Shaping a minibinder against a Phocaeicola plebeius protein

The target is a capsular polysaccharide synthesis protein from Phocaeicola plebeius, or possibly one domain of it: MCNCADILRMCLLYEHGGLWIDATVYVSQPIPEKVFQEPLFTVAANIDTDNISQAKWMGFILGSSPQGVLCSFARELFFQYWEKENKLLDYFLIDYVISIAKTNLASVRRSLNSIPTDHSQIFDLENMMNKAYNANSFKTLCEQQIFHKLSYKNKHAQYTNKGVRTLYHMLISK

The starting design is a helical minibinder of 64 residues: MKKHLKKQRKEVKKELGDIEPKVSEETYEILVDIAISALILQAKENEDLKKLKEEYEEYKEEEK

Structure prediction before any mutation:
Amino acid sequence: MCNCADILRMCLLYEHGGLWIDATVYVSQPIPEKVFQEPLFTVAANIDTDNISQAKWMGFILGSSPQGVLCSFARELFFQYWEKENKLLDYFLIDYVISIAKTNLASVRRSLNSIPTDHSQIFDLENMMNKAYNANSFKTLCEQQIFHKLSYKNKHAQYTNKGVRTLYHMLISK
Amino acid sequence: MKKHLKKQRKEVKKELGDIEPKVSEETYEILVDIAISALILQAKENEDLKKLKEEYEEYKEEEK
């Protein structure tokens, strides 16, 4: 089975519009209303990556108007693939689909090219999780960006090797 | 194979290059074909896709 979350994401955005946010994303500010007014929304970063996206979109944060061009294309591609194949593909198929759409569909390309590279610290919160809590650093990062990608695959510790409370400890505490 | 279809297949294969070694040759060709089919459904958005649609339909008809 091709990634079910990718199919569900595209189908829900196609039918209803809105904003898909992966469960691993911490949201540190109220989401601006203008995000829901864009025909296609995502976030971009100026970081080095070997992902096909080159950080110019993030598949784990995707917004669309109902029946948007990207979601229509992706939904159709996934449905045709499902009809012909029963095998799972890797987790990054959605990024290849977005890449094909960007290259070939002018409205998608215009929308993606308009996304500012204002989330270059998208992974920094995860990198802080096992470090000693620093209230100023945490506050600054949360004020500079809205979305922060975390990993459920990394081990998160509540205390450093020296017994100091980590950022992770502070996030899970009341 | 028509000129626009051949160009489009080459471009899609480039985009899917990293996937090629991860799947069978048959699956890879299926992915390329369905990506083109899905692009054609957007033809009203782009005049270049209209030419692709005409060539793809002719190509598929010739396979019958």
């Amino acid at each position: 089975m091709c990634n079910c979350a990718d199919i569900l994401r595209m189908c829900l955005l196609y039918e209803h519009g809105g904003l898909w946010i992966d469960a691993t994303v911490y949201v540190s500010q109220p989401i601006p209303e203008k995000v829901f007014q864009e025909p296609l929304f995502t976030v971009a970063a100026n970081i080095d990556t070997d992902n096909i996206s080159q950080a110019k979109w993030m598949g784990f944060i995707l917004g669309s108007s109902p029946q948007g061009v990207l979601c229509s294309f992706a939904r159709e591609l996934f449905f045709q693939y499902w009809e012909k194949e029963n095998k799972l593909l890797d987790y990054f198929l959605i990024d290849y689909v977005i890449s094909i759409a960007k290259t070939n569909l002018a409205s998608v390309r215009r929308s993606l090219n308009s996304i500012p590279t204002d989330h270059s610290q998208i992974f920094d919160l995860e990198n802080m999780m096992n470090k000693a809590y620093n209230a100023n650093s945490f506050k600054t990062l949360c004020e500079q960006q809205i979305f922060h990608k975390l990993s459920y695959k990394n081990k998160h510790a509540q205390y450093t090797n020296k017994g100091v409370r980590t950022l992770y400890h502070m996030l899970i505490s009341k | 194979m028509k000129k626009h279809l051949k160009k489009q297949r080459k471009e899609v294969k480039k985009e899917l290059g990293d996937i090629e070694p991860k799947v069978s040759e048959e699956t890879y060709e299926i992915l390329v074909d369905i990506a083109i089919s899905a692009l054609i459904l957007q033809a009203k958005e782009n005049e270049d896709l209209k030419k692709l649609k005409e060539e793809y339909e002719e190509y598929k008809e010739e396979e019958k």

The site is mostly helical. The target's Phe73, Leu77, Tyr81, Tyr96 and Ile100 offer nonpolar surface, alongside the polar Glu76, Gln80, Ser99, Thr103 and Asn104. The binder meets them with its first three helices.

Every structure here, and every gain, loss or tie, is computed rather than measured. Each trial mutates the template, meaning the best binder so far.

1. The binder's Glu15, which hydrogen-bonds to target Ser99 and Thr103, goes to Tyr, and Leu49, which grazes target Asn104 and Leu105, goes to Gln. What happens to predicted binding? It is badly impaired, and the model cannot place the binder reliably. A bulky ring may not fit at position 15, though either mutation could be responsible.

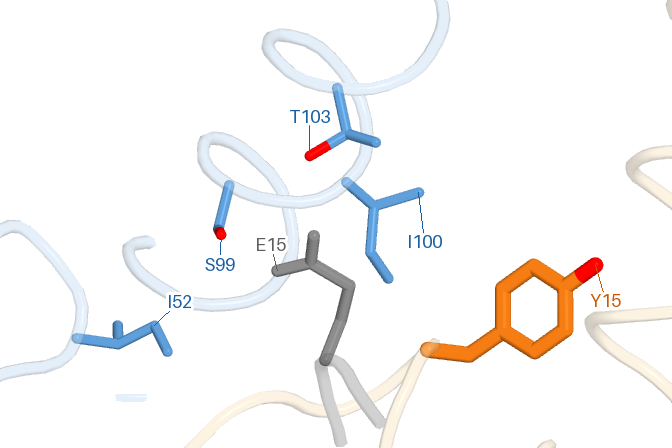
Glu15 to Tyr, overlaid on the template pose near target Ser99, Ile100 and Thr103, with the old side chain gray, the new one orange and target residues blue. The close-ups each come from a single predicted structure, whose polar contacts are dashed; the discussion ignores those that don't recur across predictions.

2. This trial pairs Glu15 to Asn with Ser37 to Ala. In the binder's third helix, Ser37 hydrogen-bonds to target Gln80. Does the variant outperform the template? No, it is predicted to do far worse, with no dependable pose. Alanine cannot keep the bond to Gln80, which may be part of the cost.

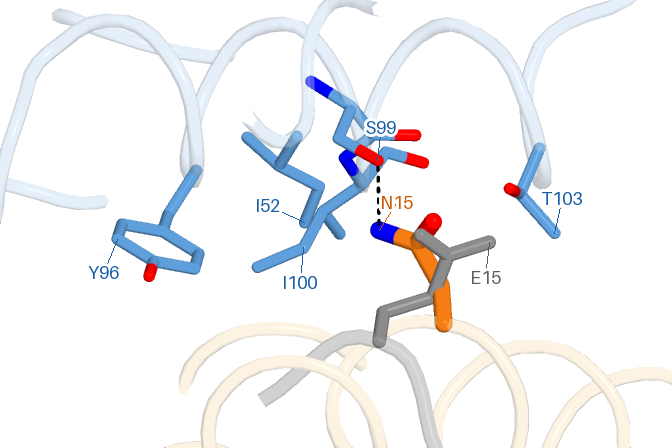
Glu15 to Asn, with target Tyr96, Ser99, Ile100 and Thr103.

3. Leu31, resting on target Tyr81 and Leu89, becomes Ile, while Ser37 becomes Gln. How does the computed favourability of binding change? It falls sharply. Ile31 keeps Tyr81 but trades Leu89 for Phe92, and Gln37 lies against Gln80 without hydrogen-bonding. The missing bond and the altered packing are both plausible causes.

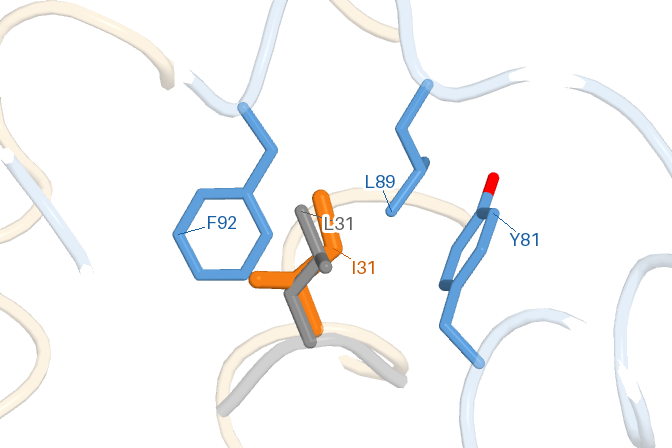
Leu31 to Ile, with target Tyr81, Leu89 and Phe92.

4. Glu11, which lies against target Thr103, goes to Ile, and Asp18, which hydrogen-bonds to target Tyr96, goes to Arg. Is this variant worth pursuing? Not for binding, which is predicted to be about the same, so the template stays. Ile11 only brushes the target, and binder Leu31 loses target Leu89. Arg18 still leans on Tyr96 but bonds to the backbone of target Asp50, perhaps replacing one anchor with another.

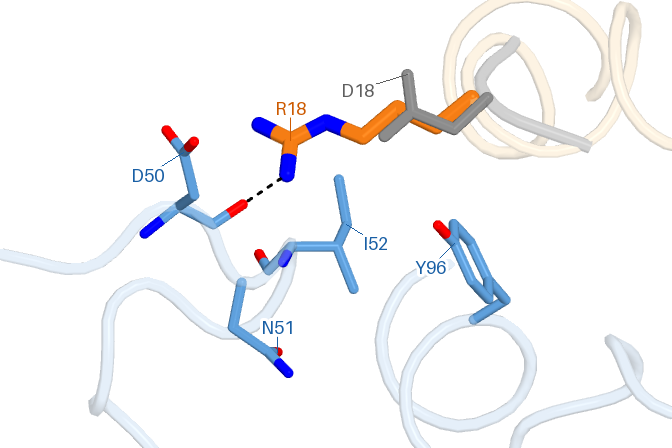
Asp18 to Arg, with target Asp50, Asn51, Ile52 and Tyr96.

5. Ala38 to His comes with Gln42 to Ser. Ala38 nestles against target Phe73, Glu76 and Leu77, while Gln42 hydrogen-bonds to target Ser72. Is it true that variant and template should bind about equally? False: the variant is predicted to be much weaker and has no convincing pose. Histidine probably crowds a methyl-sized space, and serine may not reach Ser72.

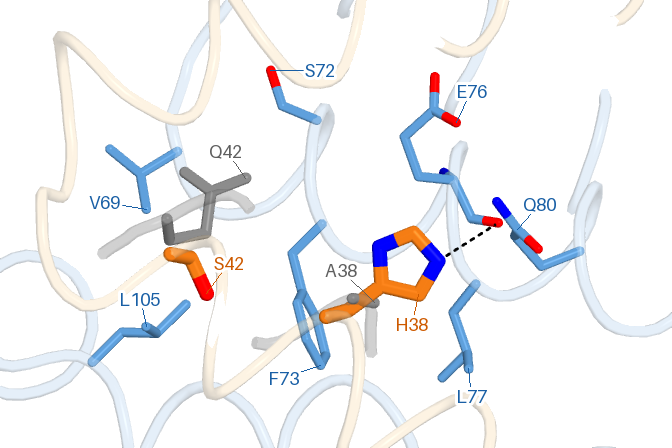
Ala38 to His and Gln42 to Ser, with target Ser72, Phe73, Glu76, Leu77 and Leu105.

6. Leu39, which sits among target Phe73, Ile100, Asn104 and Leu105, becomes Val, and the peripheral Leu49 becomes Gln. Does this reduce predicted binding? Yes, greatly, leaving the pose uncertain. The shorter valine may underfill this largely nonpolar patch, but Gln49 also featured in trial 1 and remains a suspect.

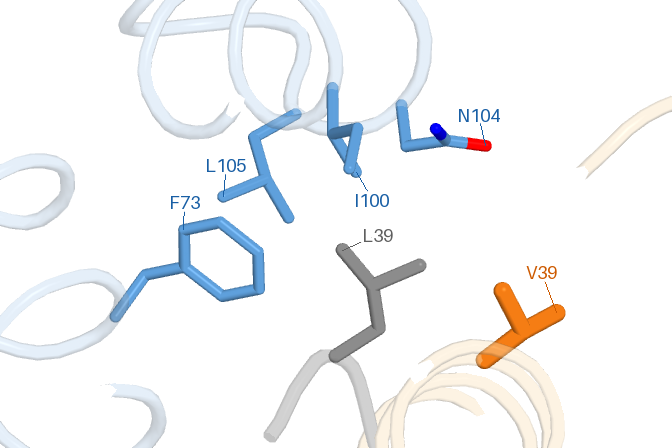
Leu39 to Val, overlaid on the template pose near target Phe73, Ile100, Asn104 and Leu105.

7. Glu15 and Leu16 both become Phe. These first-helix neighbours touch target Ile100, and Leu16 also touches target Tyr96. What is the predicted result? Binding is severely impaired, and no reliable complex emerges. Two adjacent rings may be too bulky for the helix to lie flush.

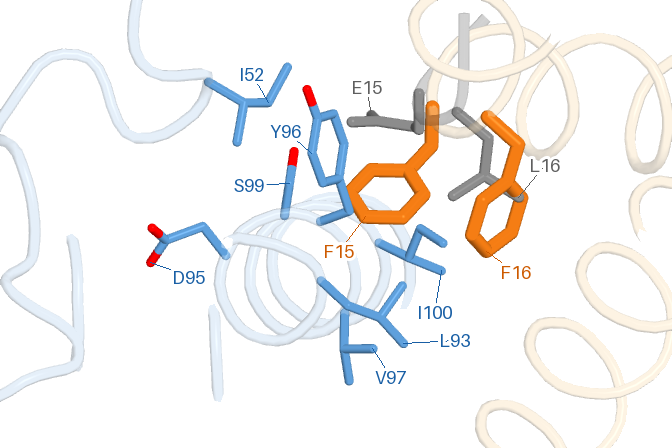
Glu15 to Phe and Leu16 to Phe, overlaid on the template pose near target Tyr96, Ser99 and Ile100.

8. Gln8, hydrogen-bonded to target Asn104, goes to Tyr, and Glu15, the partner of target Ser99 and Thr103, goes to Asn. Does this variant beat the template? No, it falls far short in the prediction. Without a trustworthy pose, there are no contacts to explain why.

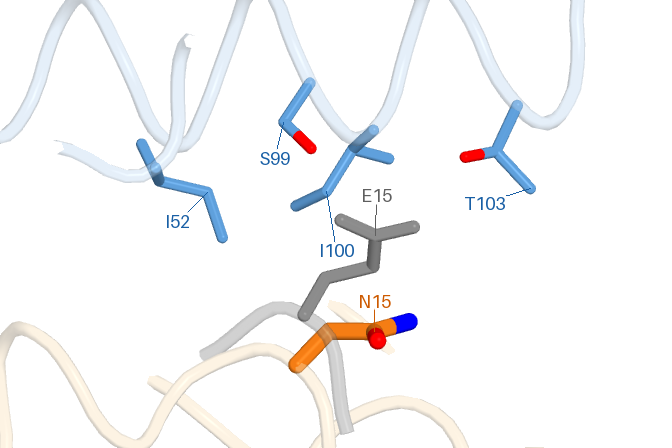
Glu15 to Asn, overlaid on the template pose near target Ser99, Ile100 and Thr103.

9. Glu15 shortens to Asp, and Leu41, which lies against target Glu76, becomes Lys. Which way does the computed favourability move? It goes up, and both mutations enter the template. Asp15 retains the bonds to Ser99 and Thr103, while Lys41 keeps the packing on Glu76 and adds a salt bridge. That charge pairing is an attractive explanation, though it is not tested alone. The gain comes despite binder Leu16 and Asp18 losing their packing on target Tyr96.

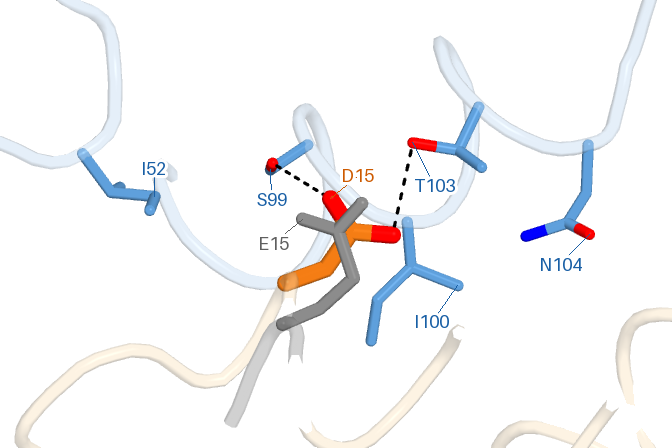
Glu15 to Asp, with target Ser99, Ile100, Thr103 and Asn104.

10. Ile34, set among target Leu77, Gln80, Tyr81 and Lys84, goes to His, and Leu39, on the target's Phe73 patch, goes to Ile. Is this pair worth keeping? No, predicted binding is far worse and the binder finds no clear placement. Histidine brings polarity to a greasy contact, and isoleucine branches closer to the backbone than leucine. Either could spoil the fit.

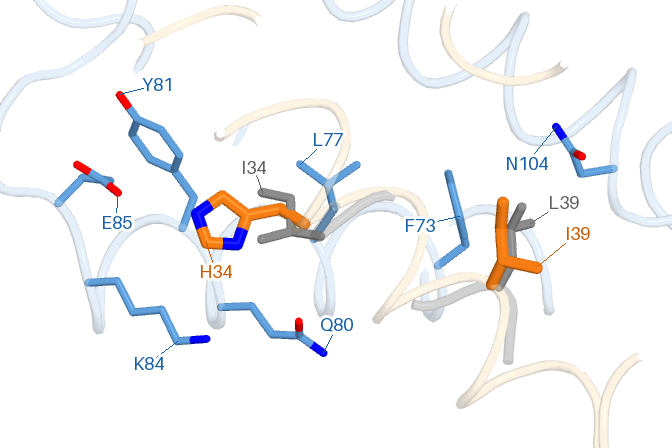
Ile34 to His and Leu39 to Ile, with target Phe73, Leu77, Gln80, Tyr81, Lys84 and Asn104.

11. Ser37, the partner of target Gln80, becomes Asn, and Leu39, beside target Phe73 and Leu105, becomes Gln. True or false: predicted binding stays about level? False: it drops steeply, with no credible pose. Burying an amide among nonpolar residues is probably costly, and Asn37 may not reproduce serine's bond.

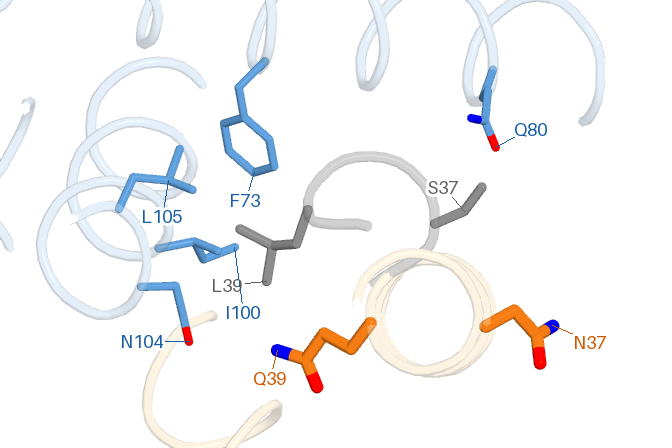
Leu39 to Gln and Ser37 to Asn, overlaid on the template pose near target Phe73, Gln80, Ile100 and Leu105.

12. Lys22, which touches target Tyr91, goes to Asp, and Ala38, tucked against target Phe73 and Leu77, goes to Gly. Does this weaken predicted binding? Yes, it does. Asp22 still meets Tyr91, but Gly38 makes only faint contact. Binder Asp18 also loses its bond to target Tyr96, although Leu16 and Ile19 gain some packing. With trial 5, this suggests that alanine is about the size position 38 needs.

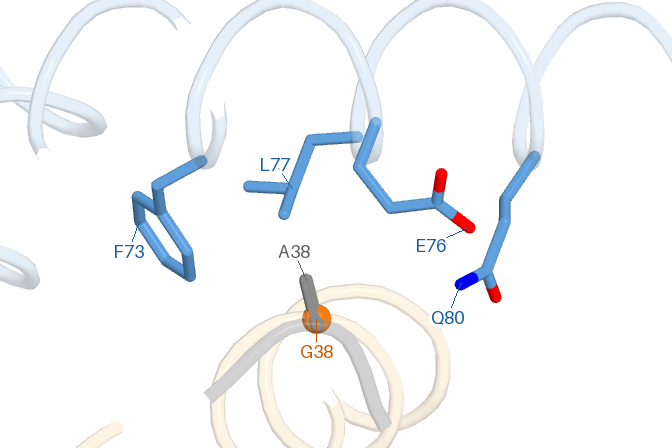
Ala38 to Gly, with target Phe73, Glu76, Leu77 and Gln80.

13. Ser37 to Pro and Lys41 to Ala change the residues that bond to target Gln80 and Glu76. What does the model make of binding now? It is heavily impaired, and the pose is unresolved. Neither new side chain can make those bonds, and proline may also kink the third helix.

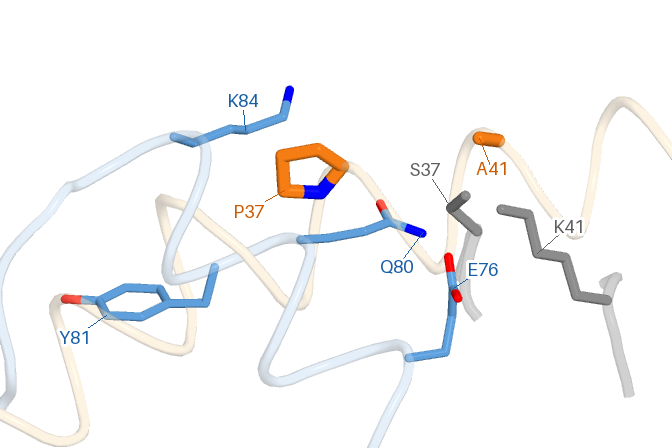
Lys41 to Ala and Ser37 to Pro, overlaid on the template pose near target Glu76 and Gln80.

14. Asp15, bonded to target Ser99 and Thr103, becomes Val, and Ile30, against target Lys84 and Glu85, becomes Asn. Does the variant outperform the template? No, they are predicted to perform alike, and the template stays. Val15 gives up its hydrogen bonds and packs against target Tyr96 and Ile100, while Asn30 bonds to Glu85. Binder Leu16 and Asp18 also regain packing on Tyr96, so the new contacts may offset the lost ones.

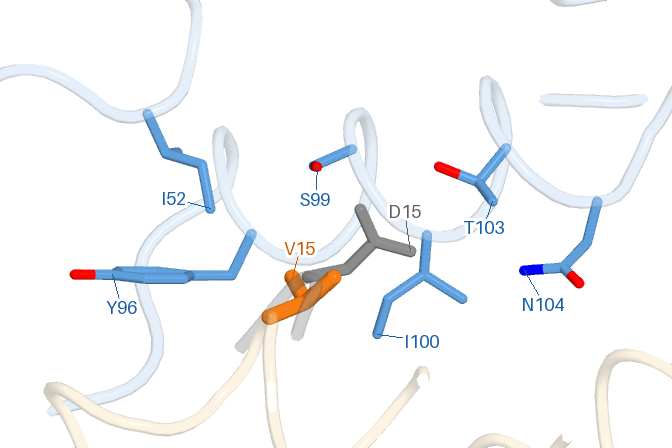
Asp15 to Val, with target Tyr96, Ser99, Ile100 and Thr103.

15. Leu16, resting on target Ile100, goes to Trp, and Lys41, paired with target Glu76, goes to Gln. How is the computed favourability affected? It plunges, and the model settles on no firm pose. Tryptophan may be too large here, and neutral glutamine cannot form the salt bridge.

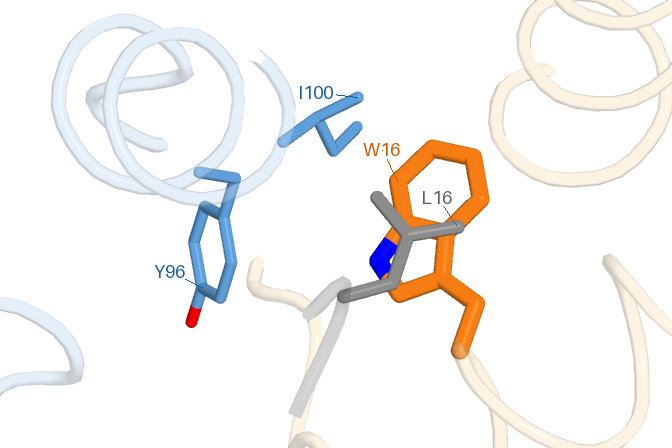
Leu16 to Trp, overlaid on the template pose near target Tyr96 and Ile100.

16. Gln8, hydrogen-bonded to target Asn104, becomes Phe, and Pro21, a second-helix residue with no lasting target contact, becomes Gly. Is this one worth pursuing? Yes, it is predicted to bind better, and both mutations join the template. Phe8 lies against Asn104, while Gly21 stays clear of the target. Binder Leu31 gains target Phe92, and Ile30 loosens from target Glu85. The ring's packing may help, or glycine may let the helices settle differently. The contacts do not explain why the similar Tyr8 fared so differently in trial 8, where it had another partner mutation and template.

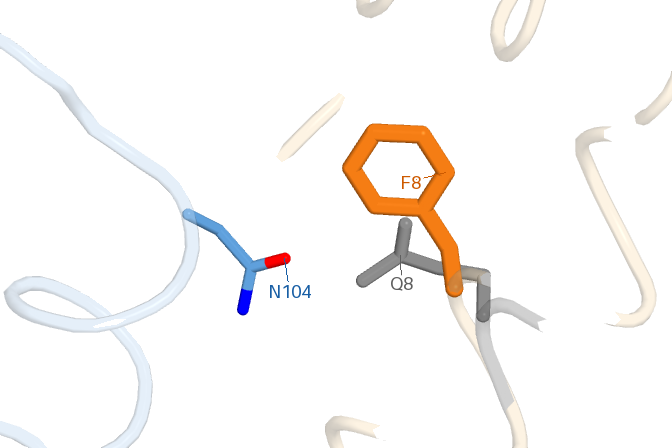
Gln8 to Phe, with target Asn104.

17. Asp15, still bonded to target Ser99 and Thr103, goes to Asn, and Ile30, now just skimming target Lys84 and Glu85, goes to Lys. Is it true that predicted binding matches the template's? True, roughly, so neither mutation is kept. Asn15 preserves both bonds, suggesting that they need no charge here. Lys30 forms a salt bridge with Glu85 for no net gain, perhaps because water competes at this edge.

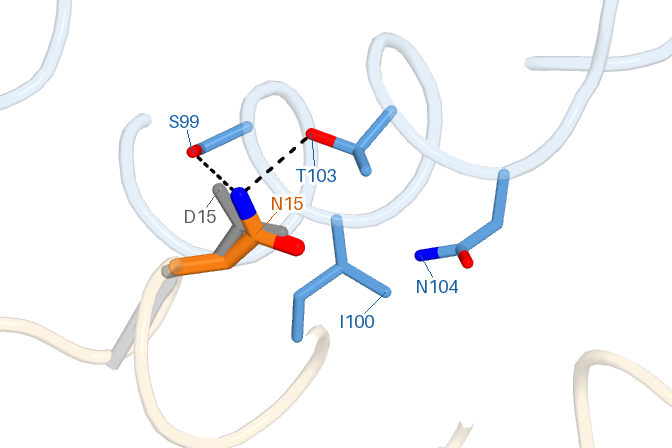
Asp15 to Asn, with target Ser99, Ile100, Thr103 and Asn104.

18. Asp15 to Asn now comes with Thr27 to Gln, at a position that lightly touches target Glu85. Does this reduce predicted binding? No, it holds, and the template is unchanged. Asn15 keeps its bonds, and Gln27 merely grazes target Lys87. Binder Val23 and Leu31 pick up target Leu88 while Leu31 loses Tyr81, apparently an even trade.

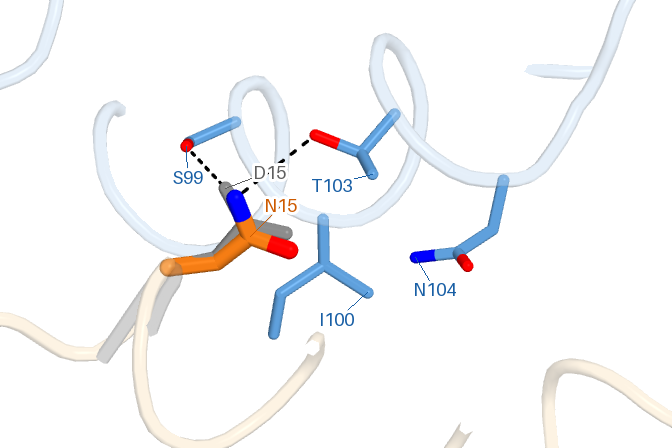
Asp15 to Asn, beside target Ser99, Ile100, Thr103 and Asn104.

19. Asp15 to Asn is combined with Ser37 to Ala, at the contact with target Gln80. What happens to predicted binding? It is impaired. Asn15 bonds as before, but Ala37 hardly reaches Gln80. Since Asn15 is tolerated in trials 17 and 18, losing the serine hydroxyl is the likelier cause. The same two residues fare worse still on the starting template in trial 2.

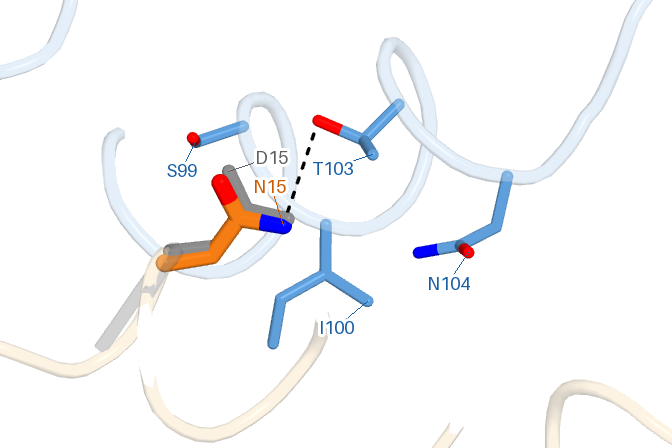
Asp15 to Asn, near target Ser99, Ile100, Thr103 and Asn104.

The best design overall comes from trial 16 and carries Gln8 to Phe, Glu15 to Asp, Pro21 to Gly and Leu41 to Lys. It has a confidently modelled interface and is predicted to bind far better than the start: MKKHLKKFRKEVKKDLGDIEGKVSEETYEILVDIAISALIKQAKENEDLKKLKEEYEEYKEEEK

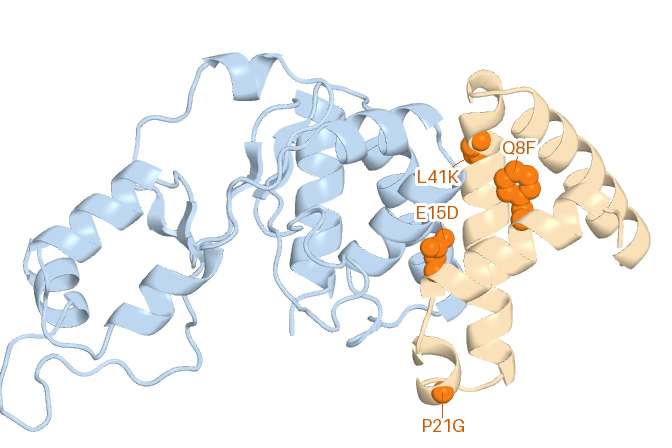
The whole final complex, with the target pale blue, the binder pale orange and side chains that differ from the start as orange spheres.

What does this target want? The predictions favor a closely fitted nonpolar core on the binder's third helix: Leu31 against target Tyr81, Leu89 and Phe92, Ile34 against Leu77 and Tyr81, a small Ala38 against Phe73, and Leu39 among Phe73, Ile100 and Leu105. Around it, they favor polar partners: Ser37 for target Gln80, a positive Lys41 for Glu76, and Gln42 for Ser72. On the first helix, they favor Phe8 against target Asn104, Leu16 against Ile100, and a compact residue at 15, where Asp, Asn and Val each work in some setting. Binder positions 11, 18, 27 and 30 look more forgiving.

The predictions argue against rings at binder positions 15 and 16, resizing Ala38, replacing Ser37 or Leu39, and giving up the charge on Lys41. Because every trial changes two residues, each of these preferences remains an inference.